# Mutating a minibinder against a grass peptidylprolyl isomerase

An asparagine, flanked by alanine and glycine in a surface loop, was the most distinctive residue of this site on a peptidylprolyl isomerase from the grass family, Poaceae. Beside it lay strands carrying both charged and hydrophobic side chains. The starting minibinder had 70 residues and faced the site mainly with its first two helices.

Target sequence: MSSVFRYRKLDSGVKLEDVVDGEGPVAREGDLVQFNYVCRRANGYFVHSTVNQFSGESKPVTLRLDVQEMIRGLKDVIIGMKAGGKRRALIPPEVGYIEESLQPVPEEFGPRRSLLSHAKEPLVFEVQLLKVL

Starting binder: EEMNKEEFISFYQSMLGYLKDDSSKEELEYYLKDFRKQAKKFEGKFTEEELKKVEEIEKMLERRIKEKEQ

Predicted structure:
């Protein structure tokens, strides 16, 4: 079994597990990062993904690891990841979409509204870190 | 976009870890009910190995609910 943390609770209340260790650069506070994600409700129901499950095509997001730009819970998940790695996390709403301006959200109005309609419940994110820029 | 069998099992194995210490009886009952509802979509389609995992998840949720009943 991998020696990385299988499940741990962060001070923010985020619970996460390492799924795949990366081999590239480590993401740190303030870095610009490129990643894919899948977002589900805590019961597994799909909300949104940057990856099309049938085609495999993706439209990764590029965001700075900064609480003014992204939801705190996801910043906390990505900090310490190596490029190429994957983490899965339960993000409590208190560190999720507390403001509509926080990323990541879909560009399209319908999917964005659908995601934000779940802002007050815990969400599961699976994150694949592609690059630390 | 729905989870396939493997994703469903993996997702709930993760949820067992996340729910370990600070979930109420009511939350656990909600997850068990929803777990059963989703598992029913795969009725008859699980391999023996997958069914064993599904049964283990169900038993773990039931056990944790019972532990909350005092």
């Amino acid at each position: 079994m991998s020696s990385v943390f299988r499940y741990r609770k962060l001070d923010s209340g985020v619970k996460l597990e390492d799924v795949v260790d990366g081999e590239g650069p480590v993401a740190r506070e303030g870095d610009l990062v490129q990643f894919n994600y899948v977002c589900r409700r805590a019961n597994g129901y799909f909300v949104h993904s940057t990856v099309n499950q049938f085609s495999g095509e993706s439209k990764p997001v590029t965001l700075r690891l900064d609480v003014q730009e992204m939801i705190r819970g996801l910043k906390d998940v990505i900090i310490g990841m190596k490029a190429g790695g994957k983490r899965r996390a339960l993000i409590p709403p208190e560190v999720g979409y507390i403001e509509e301006s926080l990323q990541p959200v879909p560009e399209e109005f319908g999917p964005r509204r659908s995601l934000l309609s779940h802002a007050k419940e815990p969400l599961v994110f699976e994150v694949q870190l592609l690059k630390v820029l | 976009e729905e989870m396939n069998k493997e994703e469903f099992i993996s997702f709930y194995q993760s949820m067992l870890g996340y729910l370990k210490d600070d979930s109420s009886k009511e939350e656990l009952e909600y997850y068990l009910k929803d777990f059963r509802k989703q598992a029913k979509k795969f009725e008859g389609k699980f391999t023996e190995e997958e069914l064993k995992k599904v049964e283990e998840i169900e038993k773990m949720l039931e056990r944790r609910i019972k532990e909350k009943e005092q």

All structures and effects described here were computed by a prediction model, and none was measured. Each step mutated the binder and was compared with the parent sequence, the best design up to that point.

## Step 1: F11->K

On this prediction, F11->K would make binding weaker. In helix 1 of the binder, F11 had packed against target R40, A42, N43, G44 and V124. With lysine, the model could not place the binder reliably. A flexible, charged chain was probably a poor substitute for the flat ring, especially beside the target's positive R40.

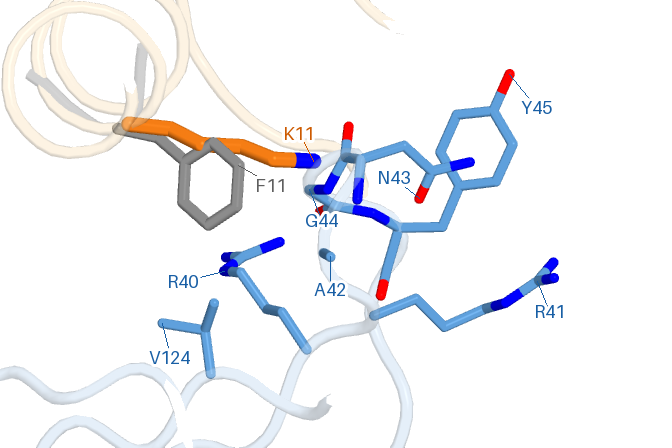
F11->K overlaid on the parent's pose near target R40 to Y45 and V124, with the old side chain gray, the new one orange and target residues blue. Throughout, dashed lines are the polar contacts of just the one model drawn; the text goes by what most predictions agree on, which may be fewer bonds.

## Step 2: Y31->H

Y31->H likely gave a poorer binder than the parent sequence. The tyrosine, in helix 2, had rested on target A42, and the histidine variant yielded no dependable complex. The smaller, more polar ring may have covered the alanine's methyl group less well.

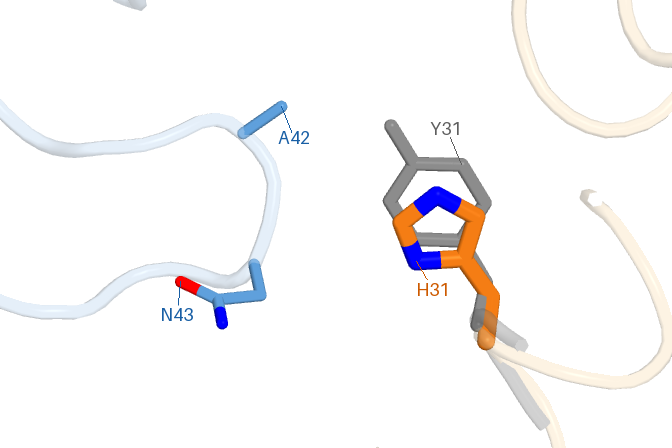
Y31->H overlaid on the parent's pose, beside target A42 and N43.

## Step 3: F11->L

F11->L lowered the predicted affinity, and the binder's placement became uncertain. Leucine kept the position hydrophobic, so that property alone seemed insufficient. Its short, branched side chain probably could not span the target's A42 to G44 loop and V124 as phenylalanine had.

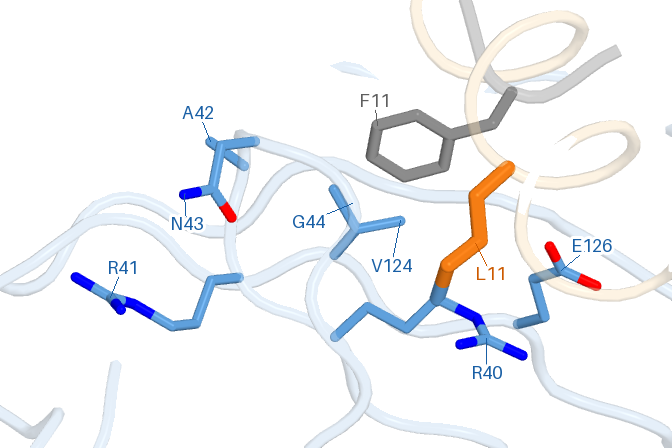
F11->L with target R40 to G44, V124 and E126.

## Step 4: Y18->R

Binding was predicted to weaken with Y18->R. This helix 1 tyrosine had packed on target Y7, K15, L16, A89 and L90 and hydrogen-bonded to the backbone of R88, while its own backbone bonded to K15. No trustworthy pose emerged with arginine, which presumably suited neither the hydrophobic surface nor the positive charges around it.

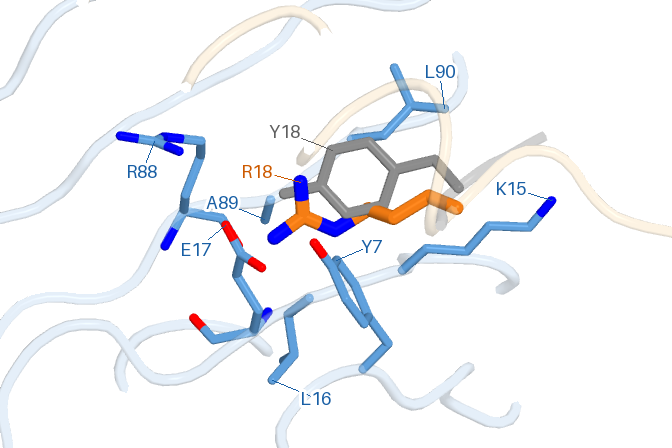
Y18->R overlaid on the parent's pose, among target Y7, K15 to E17 and R88 to L90.

## Step 5: Y18->W/D34->S

Y18->W/D34->S likely made a better binder than the parent sequence. Binder W18 kept the backbone bond to target K15 and the packing on K15, L16, A89 and L90. It lost Y7 but added packing on E17, R88 and V124, and its hydrogen bond went to the backbone of L16 instead of R88.

In helix 2, D34 had hydrogen-bonded to target Y45, whereas S34 lay against N43, as binder Y30 now did too. The broad indole was a plausible source of the gain, but neither mutation was tested alone. Both were carried forward.

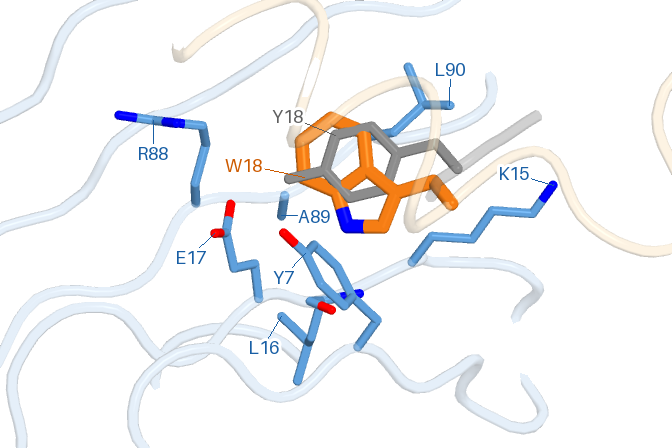
Y18->W among target Y7, K15 to E17 and R88 to L90.

## Step 6: Y12->L/S34->A

Y12->L/S34->A left the predicted affinity about the same. In the parent sequence, Y12 of helix 1 hydrogen-bonded to the backbone of target N43, while leucine made no lasting contact. Binder A34 packed on N43 as serine had. Neither hydroxyl appeared essential, although opposing effects could have cancelled. The parent sequence was retained.

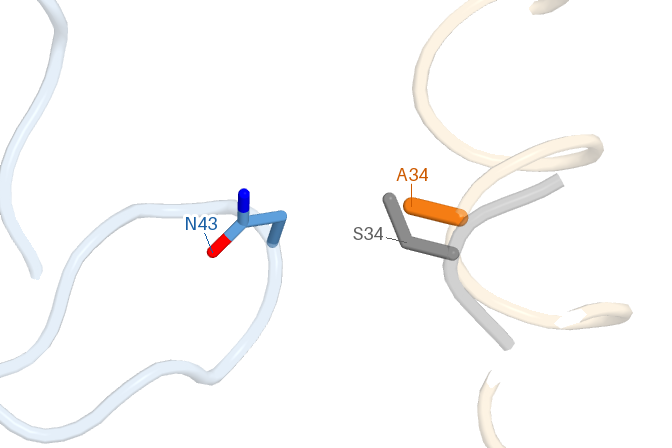
S34->A beside target N43.

## Step 7: F11->W

On this prediction, F11->W would make binding much weaker. Tryptophan kept all of phenylalanine's packing partners, added target R41 and hydrogen-bonded to the backbone of A42. The backbone of binder E1 also bonded to target R40, but binder M15 lost its packing on A42. These contacts did not explain so large a drop, though the bulkier ring may have disturbed a close fit.

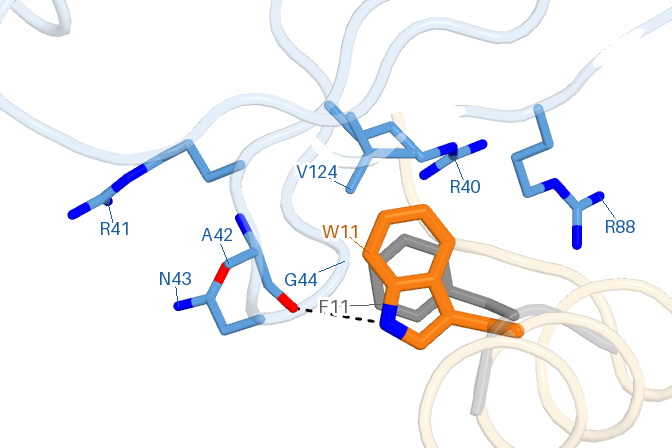
F11->W with target R40 to G44, R88 and V124.

## Step 8: D22->I

D22->I likely produced a poorer binder than the parent sequence. From the loop after helix 1, D22 had formed salt bridges with target K9 and K15, whereas isoleucine only grazed K15. Binder W18 also lost its packing on target E17 and its bond to L16. New contacts from binder E1 to R40 and binder Y31 to N43 evidently did not compensate. The lysines seemed to favor a negative partner.

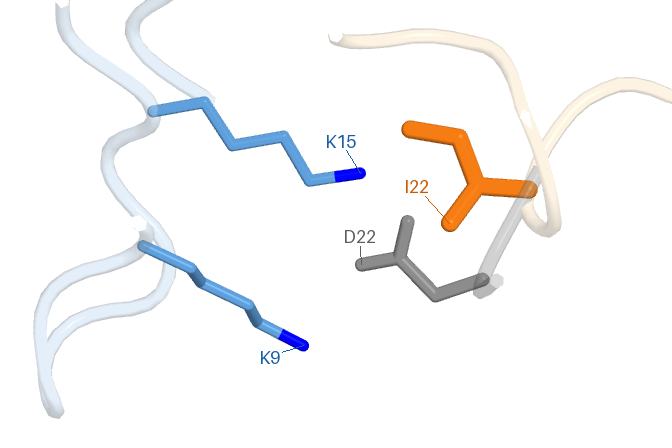
D22->I beside target K9 and K15.

## Step 9: M3->D

M3->D reduced the modelled affinity. In the binder's N-terminal loop, methionine had lain against target R40 and G44, but aspartate found no stable partner. Binder E1 also left target F46, although binder E7 gained a salt bridge with R40. The long nonpolar side chain had probably helped hold this end of the binder down.

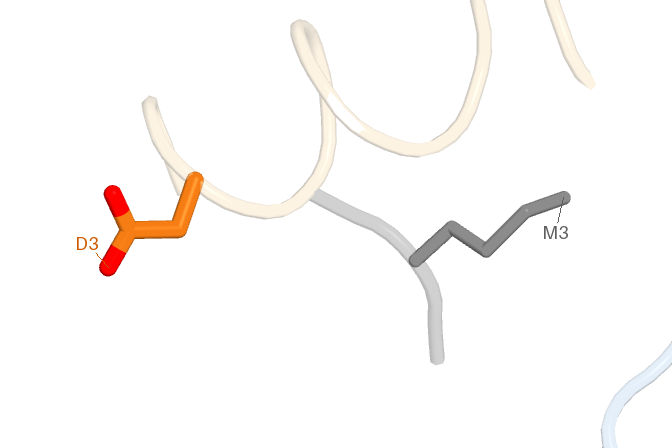
M3->D with the old binder overlaid on the new pose and no target residue near enough to draw.

## Step 10: E1->L/D22->N

Weaker binding was predicted for E1->L/D22->N. At the binder's N-terminus, leucine kept glutamate's packing on target F46 and added Q53. Binder N22 lost both lysine salt bridges and merely brushed target K9. Since asparagine resembles aspartate in size, the missing charge was a plausible cause, consistent with step 8, but a cost from E1->L could not be excluded.

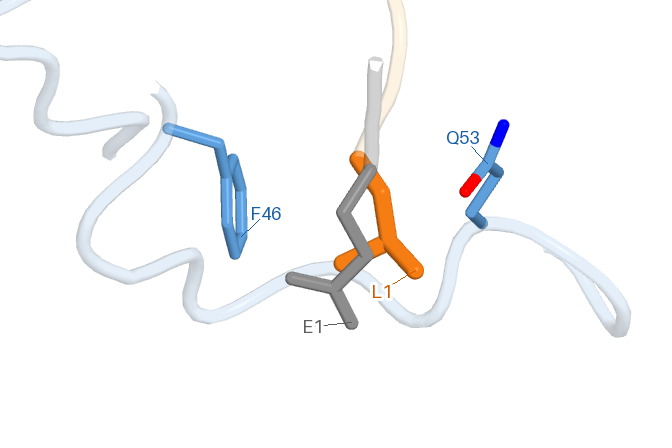
E1->L beside target F46 and Q53.

## Step 11: G17->N/K20->G

G17->N/K20->G likely gave a better binder than the parent sequence. In helix 1, G17 had scarcely reached target Y7, and asparagine now packed against it. In the following loop, K20 had made no persistent contact, and glycine lightly touched target K15. The backbone of binder E1 gained a bond to R40, while binder W18 lost its bond to L16.

Filling the space beside Y7 may have helped, as may removing a positive charge near the target's lysines. The two effects were not separated, and both mutations were kept.

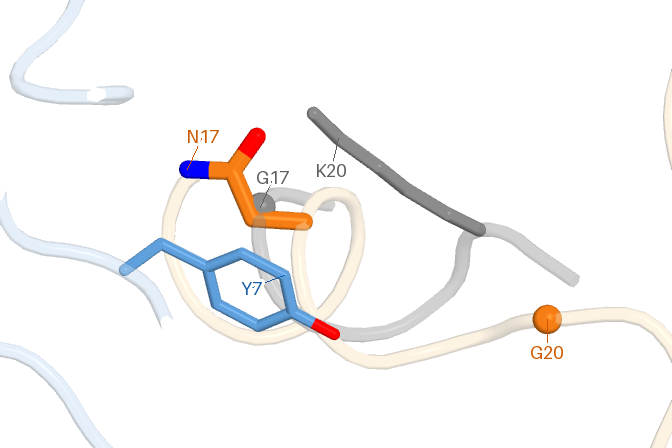
G17->N/K20->G with target Y7.

## Step 12: Y12->W

Y12->W raised the predicted affinity and joined the parent sequence. Tyrosine's hydrogen bond to the backbone of target N43 gave way to tryptophan packing on that residue. A broad ring apparently served better here than the bond did, which also fitted the lack of a gain in step 6, where leucine made no steady contact.

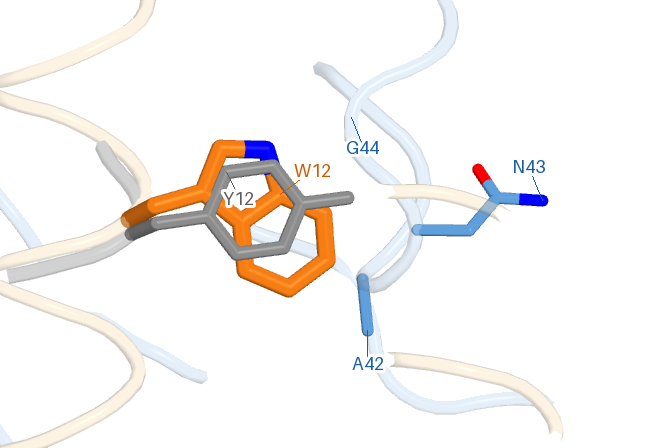
Y12->W beside target A42, N43 and G44.

## Step 13: E2->M/F11->M

On this prediction, E2->M/F11->M would make binding far weaker. In the binder's N-terminal loop, E2 had only skimmed target R40 and Q53, while M2 bonded to Q53 through its backbone. Binder M11 kept only G44 of phenylalanine's packing partners. Elsewhere, binder E7 formed a salt bridge with R40, binder S34 bonded to the N43 backbone, and binder E1 lost its bond to R40. Earlier results made position 11 the likelier cause, though this pair did not isolate it.

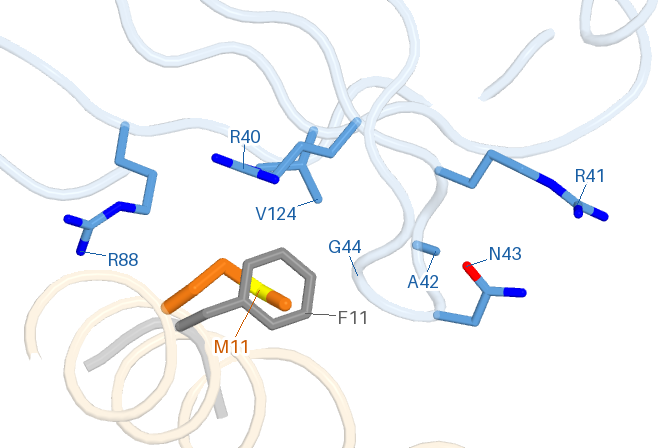
F11->M with target R40 to G44, R88 and V124.

## Step 14: Y31->P

Y31->P likely made a poorer binder than the parent sequence. Proline did not maintain tyrosine's contact with target A42, and binder F11 lost A42 as well, although binder S34 gained a bond to the N43 backbone. As with histidine, poorer cover of A42 was a possible reason. Proline, lacking a backbone NH, may also have distorted helix 2.

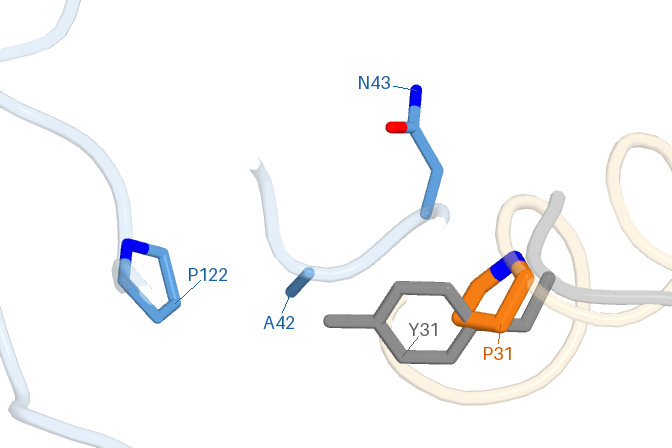
Y31->P with target A42, N43 and P122.

## Step 15: M15->K/Y30->M

M15->K/Y30->M sharply lowered the predicted affinity. In helix 1, M15 had packed on target A42, but lysine made only glancing contact with A42 and L90. In helix 2, Y30 had both packed on and hydrogen-bonded to target N43, and methionine did neither. Binder M3, F11 and N17 also lost packing on G44, A42 and Y7, respectively. A charge on nonpolar surface and a lost polar partner could each have contributed.

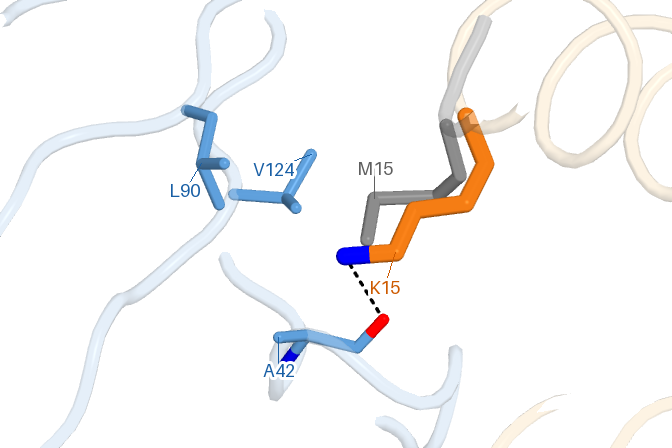
M15->K with target A42, L90 and V124.

## Step 16: S34->H

Binding was predicted to strengthen with S34->H, and the mutation was kept. Both serine and histidine packed on target N43 from helix 2, so the contacts alone did not account for the gain. The imidazole ring may have covered more of the asparagine.

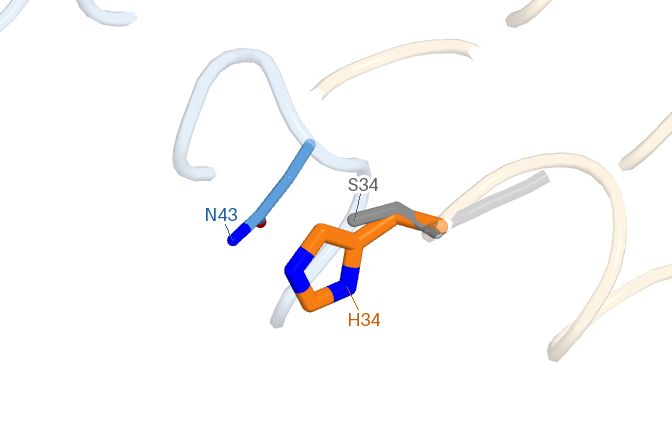
S34->H beside target N43.

## The resulting design

The best design carried Y12->W/G17->N/Y18->W/K20->G/D34->H relative to the start. It was predicted to bind far better than the starting binder, with a confidently modelled interface.

Final binder: EEMNKEEFISFWQSMLNWLGDDSSKEELEYYLKHFRKQAKKFEGKFTEEELKKVEEIEKMLERRIKEKEQ

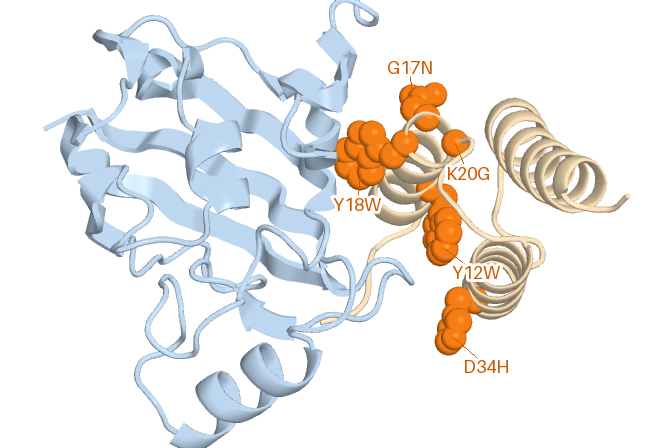
The whole final complex, with the target pale blue, the binder pale orange and side chains that differ from the start as orange spheres.

## What this target wants from a binder

The predictions favored enclosing the target's A42 to G44 loop, largely with aromatic side chains. Binder position 11 needed phenylalanine, since smaller, larger and charged replacements all fared worse. M15 and Y31 covered target A42, while W12, Y30 and H34 surrounded N43 and Q38 bonded to its backbone. Tryptophan at 12 and histidine at 34 each improved predicted binding as single mutations.

On the target's strands, the favored design spread W18 over K15 to E17, R88 to L90 and V124, with N17 against Y7, though both arrived in paired mutations. It kept the negative D22 near target K15 and the nonpolar M3 on R40 and G44. Binder S10 and S14, never varied, supplied hydrogen bonds to R88.

The predictions argued against positive charge at binder positions 11 and 18, and possibly 15, against aspartate at 3, against neutralizing D22, and against histidine or proline at 31. Extra contacts alone were an unreliable guide: tryptophan added them at both 11 and 12, yet was favored only at 12.